# Reshaping a nanobody interface against a Prunus RING-type ligase

The target is a RING-type E3 ubiquitin transferase from Prunus, possibly a single domain of the full protein.

Target sequence: MEACIKIEVIVDDVAEDDEVQPAFVPASKSAIEKLERVRVETAGVCCSVCIAEIAVGSEGRGLPCSHIYHEACIVEWLEKSHFCPLCRFSLPA

Starting nanobody: QVQLQESGGGLVQAGGSLRLSCAASGHPLWEYIIGWFRQAPGKEREFVGAISWLVGSTSYADSVKDRFTISRDNAKNTVYLEMNNLKPEDTAVYYCAAGYIARLILDEPKGYKYWGQGTQVTVSS

This is the structural model for those sequences.
Amino acid sequence: MEACIKIEVIVDDVAEDDEVQPAFVPASKSAIEKLERVRVETAGVCCSVCIAEIAVGSEGRGLPCSHIYHEACIVEWLEKSHFCPLCRFSLPA
Amino acid sequence: QVQLQESGGGLVQAGGSLRLSCAASGHPLWEYIIGWFRQAPGKEREFVGAISWLVGSTSYADSVKDRFTISRDNAKNTVYLEMNNLKPEDTAVYYCAAGYIARLILDEPKGYKYWGQGTQVTVSS
């Protein structure tokens, strides 16, 4: 079952659809290396970068805003933008 | 802003194959999901499949799973839809669309902000 194909992403404070995008700056290497390791213990936790479930029993990475991702996914994202993909929490650049 | 242009549509016999292209411009693509939708006459737009540009993961509607493949070429800023074992019910205008990861439900058109013009695929029996 493709658990994440119909994930609704609740976005309270993301910029309007047609607004100018901010300049993209990567997160610092230190900030990426310091991401919290989070063991996923319940089904249904999805990585919004790849839109796929993070397997129960496996280890994801959490941002200070508490959003959780696959390690490889969030590293690729943060190497381009220091903002959380979901809520735009700002990591050190 | 993102601009999208589909190409590669045409007439093909049932059982045949066709590859559609979706050329994208307007940086940056890496924060978008690129979705393929189709619309047959008298029907609503139907989700076909999508690819996460950044990591290349794909998802497909059940009706096309195992017959259609989505891929991307980062150097050409292009997403492809390879359609195999085509059936007359696959006849439709095919659209590519781009939506922000945080703003969409994968299989719903409303979350996709940018759309191409569409390319006609006709499968003869």
């Amino acid at each position: 079952m493709e658990a994440c194909i119909k994930i609704e992403v609740i976005v309270d404070d993301v910029a309007e659809d047609d607004e100018v995008q901010p300049a993209f700056v990567p997160a610092s290497k230190s900030a990426i290396e310091k991401l919290e390791r989070v063991r996923v213990e319940t089904a249904g936790v999805c990585c919004s970068v790849c839109i796929a479930e993070i397997a129960v029993g496996s280890e994801g990475r959490g941002l200070p805003c508490s959003h959780i991702y696959h390690e490889a996914c969030i590293v690729e994202w943060l190497e381009k933008s220091h903002f959380c993909p979901l809520c735009r929490f700002s990591l050190p650049a | 802003q993102v601009q999208l242009q589909e190409s590669g549509g045409g007439l093909v016999q049932a059982g045949g194959s066709l590859r559609l292209s979706c050329a994208a411009s307007g940086h940056p693509l890496w924060e978008y999901i690129i979705g393929w939708f189709r619309q047959a006459p008298g029907k609503e737009r139907e989700f076909v499949g999508a690819i996460s540009w950044l990591v290349g993961s794909t998802s497909y509607a059940d009706s096309v799973k195992d017959r259609f493949t989505i891929s991307r070429d980062n150097a050409k800023n292009t997403v492809y839809l390879e359609m195999n074992n085509l059936k007359p019910e696959d006849t439709a205008v095919y659209y590519c669309a781009a939506g922000y990861i945080a703003r969409l439900i994968l299989d719903e058109p409303k979350g996709y902000k940018y759309w191409g013009q569409g390319t006609q695929v006709t499968v003869s029996s």

The site includes a helical face around target W77, a loop spanning S48 to I51, and the N-terminal region, including I5, K6 and F24. The nanobody meets it mainly through its three variable loops, CDR1 to CDR3. Numbering runs sequentially along each chain and follows no antibody scheme.

All structures and binding outcomes here are computational predictions, and none has been measured in an assay. Each mutant is made from the incumbent, the best design so far, and compared with it. Substitutions are always in the binder.

## 1. S57N

S57N, in CDR2, ranks about level with the starting design, which remains the incumbent. Asparagine, like serine, rests against target C50 and hydrogen-bonds to its backbone, so either small polar residue seems to serve. Binder D62 also comes near the like-charged target E2.

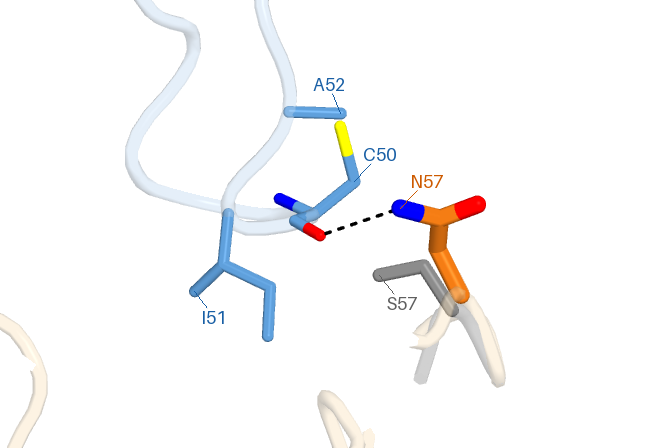
S57N is shown with the old side chain gray, the new one orange, and target C50, I51 and A52 blue. Here and below, any dashes link polar atoms that lie close in one sampled model; some don't hold up in repeat predictions, and the text doesn't count them.

## 2. S59L

S59L, also in CDR2, is predicted to stabilize the complex and becomes the incumbent. Serine contacts target I5, while leucine reaches both I5 and E2. The larger aliphatic side chain probably covers more nonpolar surface near the target's N-terminus.

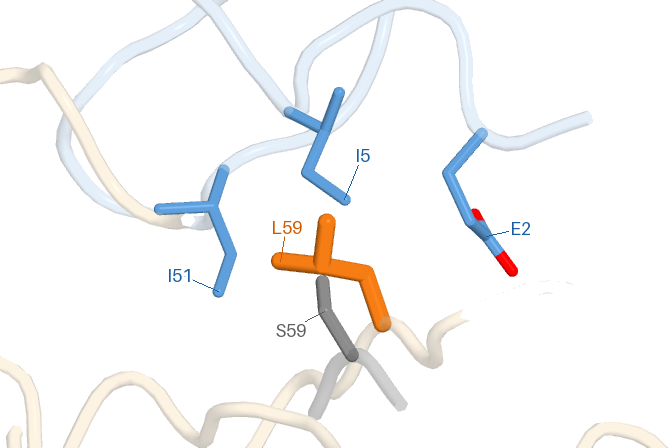
S59L is shown with target E2, I5 and I51.

## 3. W30D + S57A + I105P

With W30D + S57A + I105P, one substitution per CDR, the modelled interaction gets far weaker, and the mutant is dropped. Binder W30 lies against target F24, W77, K80 and S81, whereas aspartate only grazes that patch. Alanine loses the hydrogen bond to target C50, and position 105 makes little contact before or after. Replacing a large ring with a charge beside aromatic residues is a likely cause, though it is not tested alone.

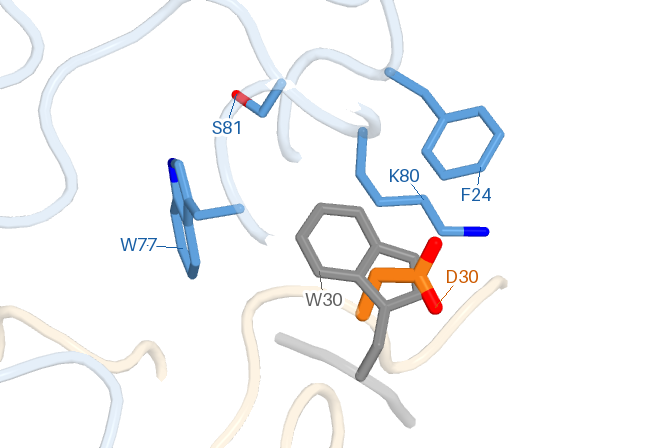
W30D is shown with target F24, W77, K80 and S81.

## 4. E31R + L59S + A102G

E31R + L59S + A102G ranks higher, and all three are carried forward. In CDR1, arginine keeps glutamate's contacts with target F24 and W77. The restored S59 gives up leucine's packing, and G102 in CDR3 only brushes target L86, which alanine contacts. Meanwhile binder R103 gains a hydrogen bond to the L86 backbone, and V55 and I105 reach target E76 and K6, respectively. Glycine may let CDR3 settle differently, but this mutant alone cannot assign credit.

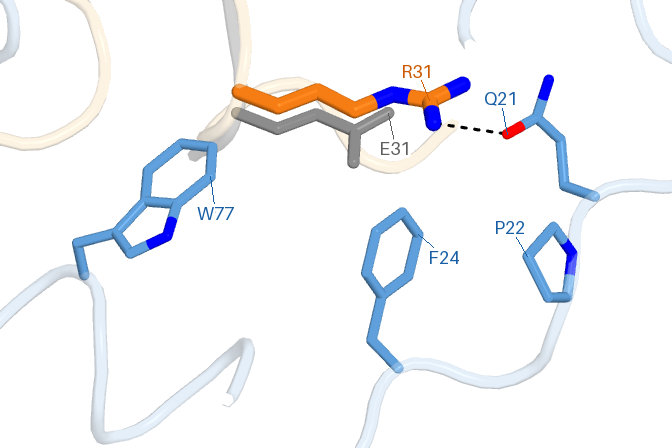
E31R is shown with target Q21, P22, F24 and W77.

## 5. I101N + L106T

The CDR3 pair I101N + L106T is far inferior by the score and is discarded. In the incumbent, I101 sits against target V49 and W77, and L106 against target I5 and I51. The mutant cannot be placed reliably, so its contacts are unknown. Polar side chains plausibly suit these hydrophobic patches poorly.

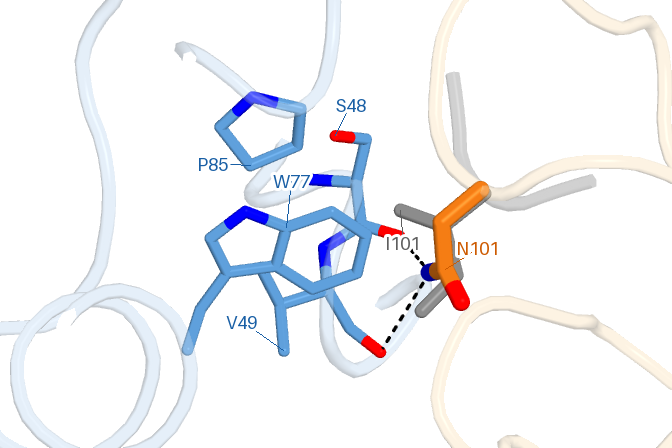
I101N is shown with target S48, V49, W77 and P85.

## 6. L54Y + S59R + Y100N

L54Y + S59R + Y100N is expected to reduce affinity sharply, so the incumbent stays. Beforehand, L54 in CDR2 fits against target E76, W77 and K80, S59 makes scant contact, and Y100 in CDR3 meets target E16. No dependable pose emerges afterward. Bulkier CDR2 residues may crowd the interface, but that is conjecture.

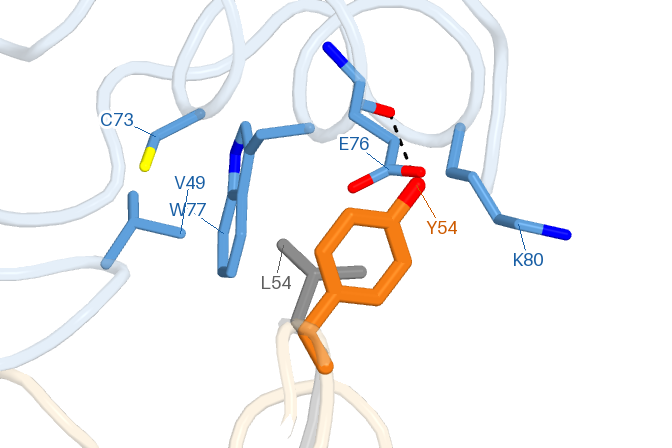
L54Y is shown with target V49, C73, E76, W77 and K80.

## 7. R31S + I101Y

R31S + I101Y leaves predicted binding about unchanged and is not adopted. Serine keeps target F24 but loses W77. Tyrosine preserves isoleucine's contacts with target V49 and W77 and adds a backbone hydrogen bond to R88, while binder V55 loses target C73 and E76. Position 101 appears able to accept an aromatic ring.

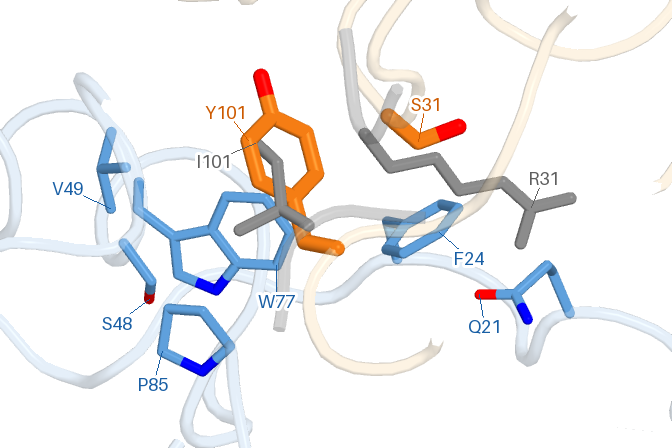
I101Y and R31S are shown with target F24, S48, V49 and W77.

## 8. R31S + V55G + I105V

R31S + V55G + I105V ranks far lower and is rejected. In CDR2, V55 nestles among target V49, C50, C73 and E76, contacts that glycine has no side chain to maintain. S31 retains only target W77, V105 hardly reaches target K6, and binder R103 loses its bond to target L86. Since R31S is tolerated in mutant 7, suspicion falls on the emptied position 55, although I105V may contribute.

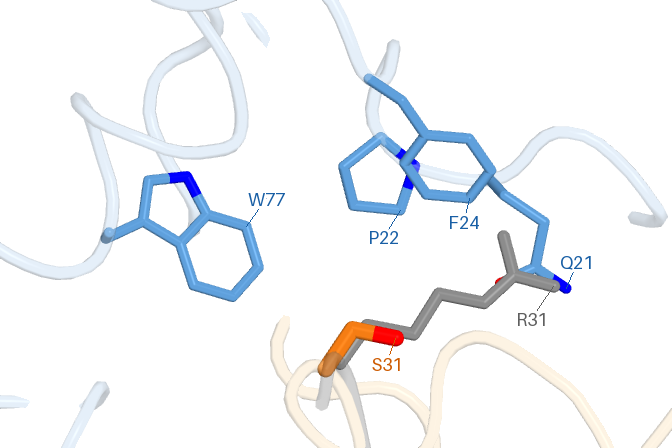
R31S is shown with target Q21, P22, F24 and W77.

## 9. I101R + I105V + L106F

The CDR3 combination I101R + I105V + L106F is predicted to destabilize the complex and is not kept. Arginine leaves isoleucine's place against target V49 and W77, and V105 loses target K6. Phenylalanine preserves leucine's contacts with target I5 and I51. A charge at the hydrophobic position 101 is a plausible cause, though the substitutions are not separated.

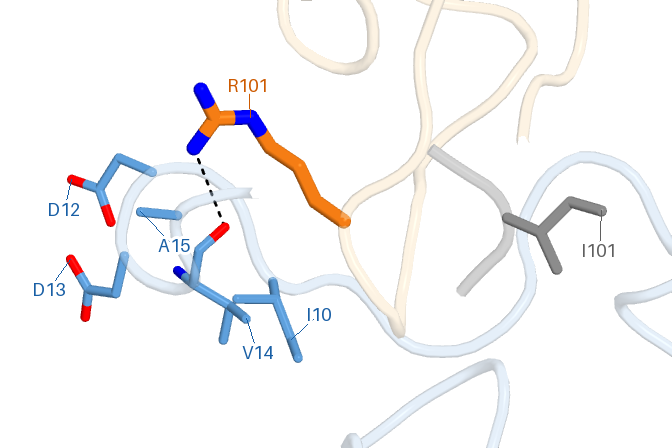
I101R is shown with target I10, D12, D13, V14 and A15, with the old binder laid onto the new pose.

## 10. S52F + L54N

For S52F + L54N, both in CDR2, the modelled interaction gets much weaker, and the incumbent stands. Binder S52 normally hydrogen-bonds to the backbone of target V49, which a phenylalanine side chain cannot do. Asparagine offers less nonpolar surface than leucine for target W77. Either could matter, but there is no trustworthy mutant pose to inspect.

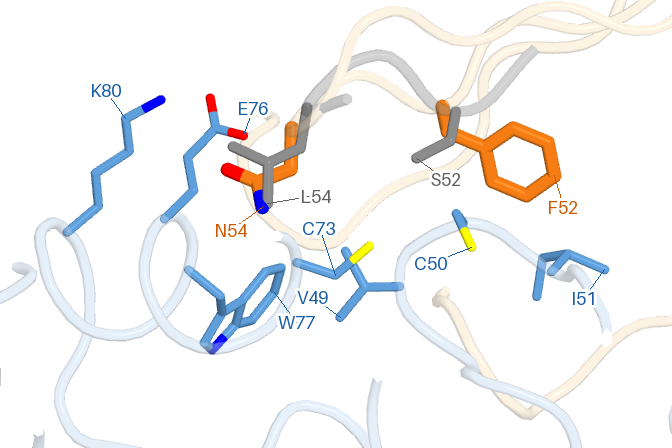
L54N and S52F are shown with target V49, C50, I51, E76, W77 and K80.

## 11. L54T + S57H

L54T + S57H is inferior by the score and is set aside. Threonine touches target V49 and E76 but gives up leucine's hold on W77 and K80, and binder V55 loses target V49. Histidine keeps the hydrogen bond to target C50 and adds contact with target A52, so the shorter residue at 54 seems the likelier liability.

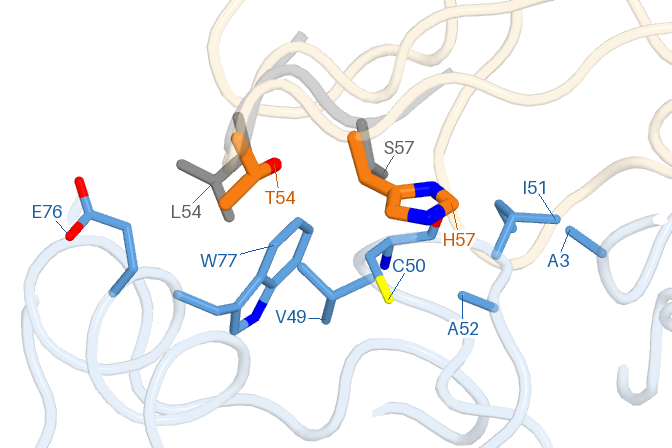
L54T and S57H are shown with target V49, C50, A52, E76 and W77.

## 12. Y100R

Y100R ties roughly with the incumbent and does not replace it. Tyrosine's contact with target E16 disappears, and arginine sits near the similarly positive target R88. Neither change carries an evident cost, perhaps because this position is peripheral.

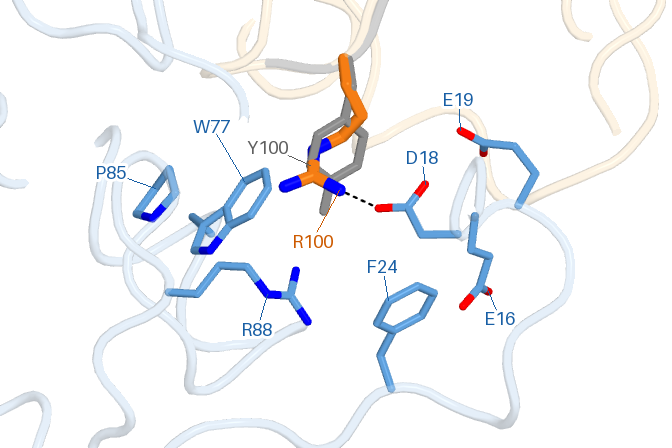
Y100R is shown with target E16, D18, E19 and R88.

## 13. R31V + R103D

R31V + R103D is expected to leave affinity much the same and is not retained. Valine keeps target F24 but not W77. In CDR3, aspartate turns a like-charge encounter with target R88 into a salt bridge. However, arginine's hydrogen bond to target L86 goes, as does the backbone bond between binder L106 and target I5. Gains and losses may cancel.

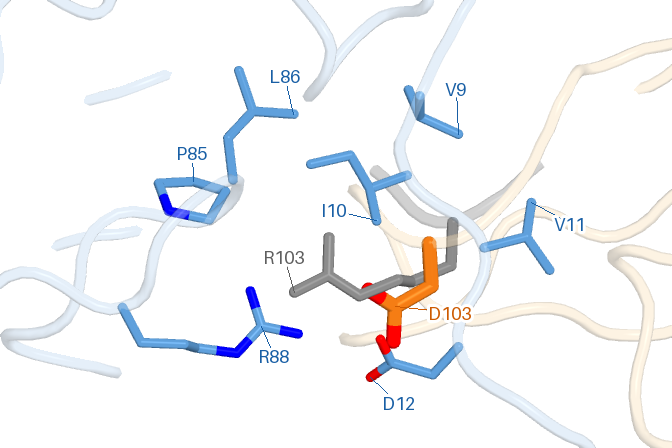
R103D is shown with target V9, P85, L86 and R88.

## 14. A50V + Y100W

A50V + Y100W ranks lower, leaving the incumbent in place. Valine in CDR2 presses on target I51, which alanine only skims, and tryptophan adds target A15 to the E16 contact. Binder S52 and L104 gain contacts too, but V55, R103 and I105 lose theirs with target E76, L86 and K6, respectively. The added bulk may shift the loops from a better fit.

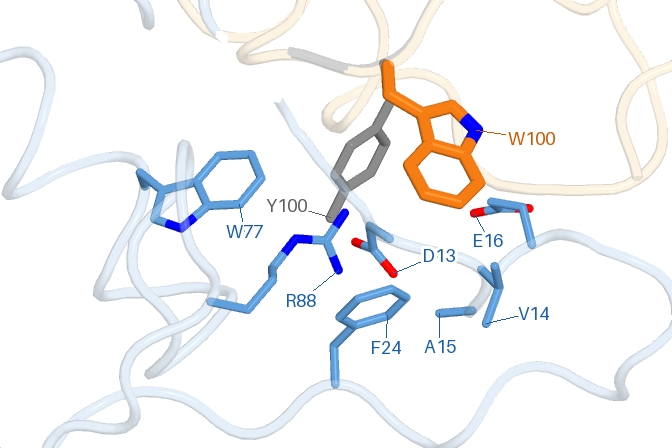
Y100W is shown with target A15, E16, F24, W77 and R88.

## 15. Y100D

Y100D is about equal by the score and is not taken up. Aspartate loses tyrosine's contact with target E16 and finds no lasting partner. With both charges tolerated, position 100 appears to contribute little.

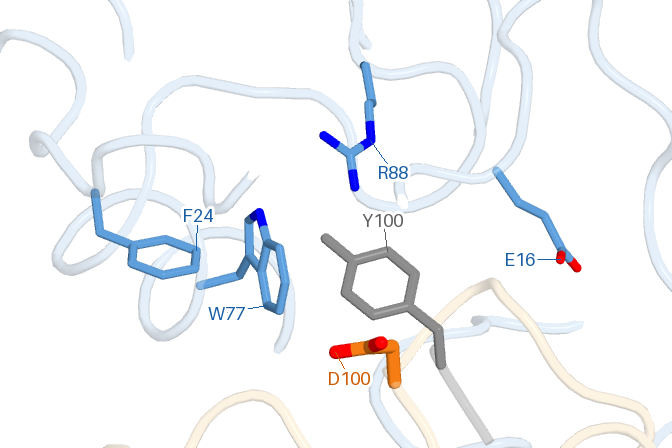
Y100D is shown with target E16, F24, W77 and R88.

## 16. R31E

With R31E, the modelled interaction holds steady, and the incumbent keeps arginine. Glutamate makes only glancing contact with target F24 and W77, while binder K113 gains a salt bridge to target D18. This mutant is simply the starting design plus A102G, so its standing points to glycine as the useful substitution in mutant 4.

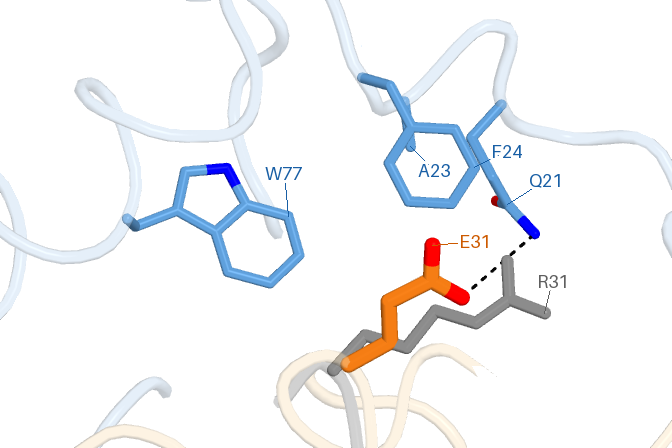
R31E is shown with target Q21, A23, F24 and W77.

## 17. P28D + D107L

P28D + D107L is expected to enhance affinity and becomes the incumbent. In CDR1, aspartate touches target F24 just as proline does. In CDR3, leucine gives up D107's contact with target I5 and its salt bridge to K6, with no steady replacement. Binder L106 also lets go of target I5. The contacts do not explain the gain, and neither substitution can be credited alone.

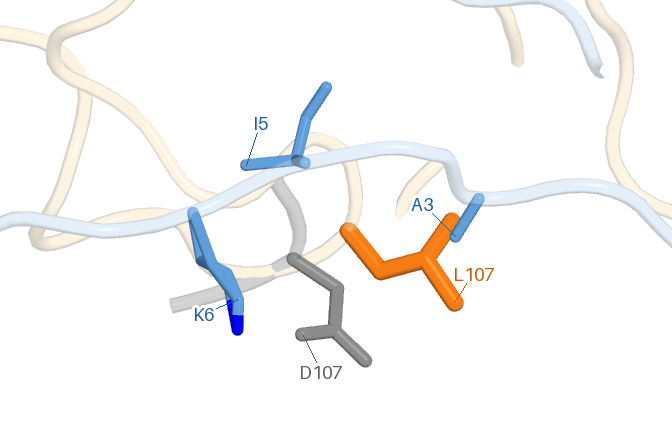
D107L is shown with target A3, I5 and K6.

## 18. I105R

I105R ranks alongside the new incumbent and is not kept. Isoleucine lies against target I5 and K6, while arginine merely grazes target V9. That packing seems dispensable in this background.

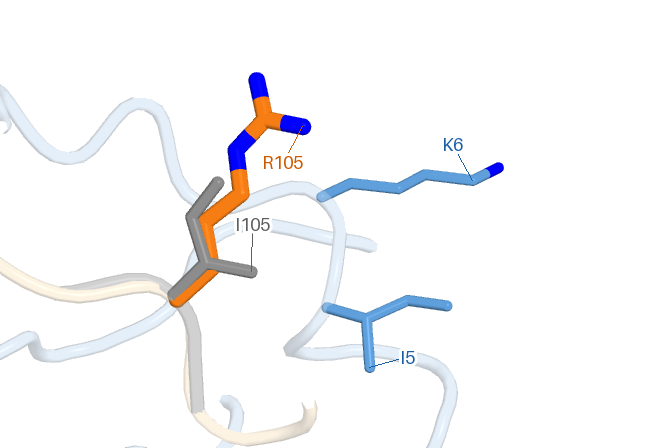
I105R is shown with target I5 and K6.

## 19. Y112W

Y112W, in CDR3, leaves the predicted stability of the complex about the same and is not adopted. Neither ring contacts the target consistently. Binder F47 and L106 pick up target I5 without evident benefit.

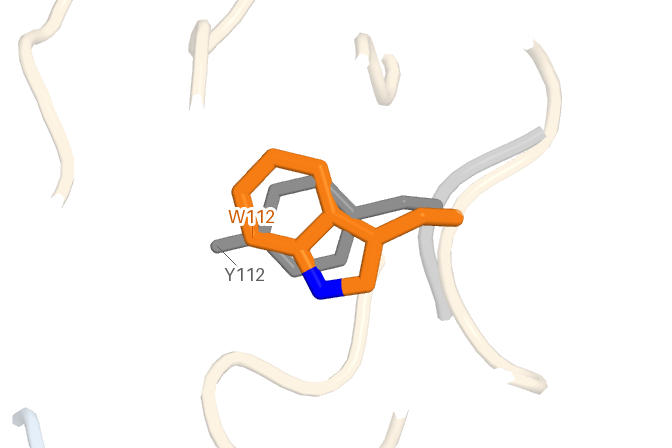
Y112W is shown with no target residue near enough to draw.

## The resulting design

The best design overall is mutant 17, which ranks far higher than the start and differs from it by P28D + E31R + A102G + D107L.

Final sequence: QVQLQESGGGLVQAGGSLRLSCAASGHDLWRYIIGWFRQAPGKEREFVGAISWLVGSTSYADSVKDRFTISRDNAKNTVYLEMNNLKPEDTAVYYCAAGYIGRLILLEPKGYKYWGQGTQVTVSS

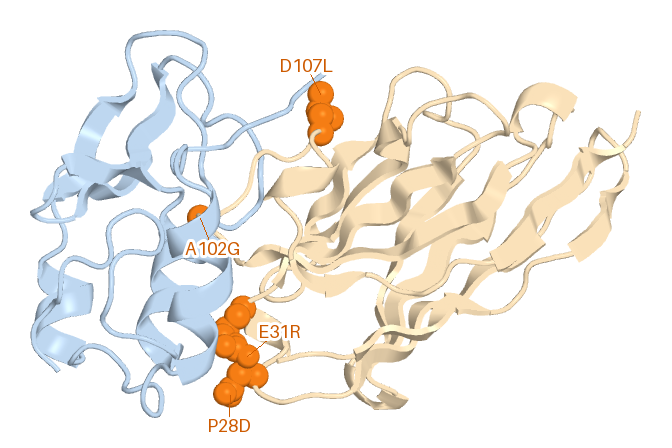
The final complex is shown with the target pale blue, the binder pale orange, and side chains that differ from the start as orange spheres.

## What this target wants from a binder

The predictions favor a hydrophobic core against target F24, V49, C50 and W77. The binder supplies a large aromatic at 30, leucine at 54, a compact aliphatic at 55, and isoleucine or perhaps tyrosine at 101. Every mutant that shrinks one of these or makes it strongly polar ranks lower, although each also carries other substitutions.

Beside the core, the favored designs use small polar residues at binder 52 and 57 to hydrogen-bond with the backbone of target V49 and C50, and a hydrophobic residue at 106 to cover target I51. Glycine is preferred to alanine at binder 102, and D28 with L107 is favored as a pair. Binder positions 31, 100 and 112 look permissive, and 105 accepts arginine.

The predictions argue against hollowing out the core, placing charge in it, or combining bulky substitutions around it. Extra contacts and salt bridges alone are a poor guide to how a design ranks.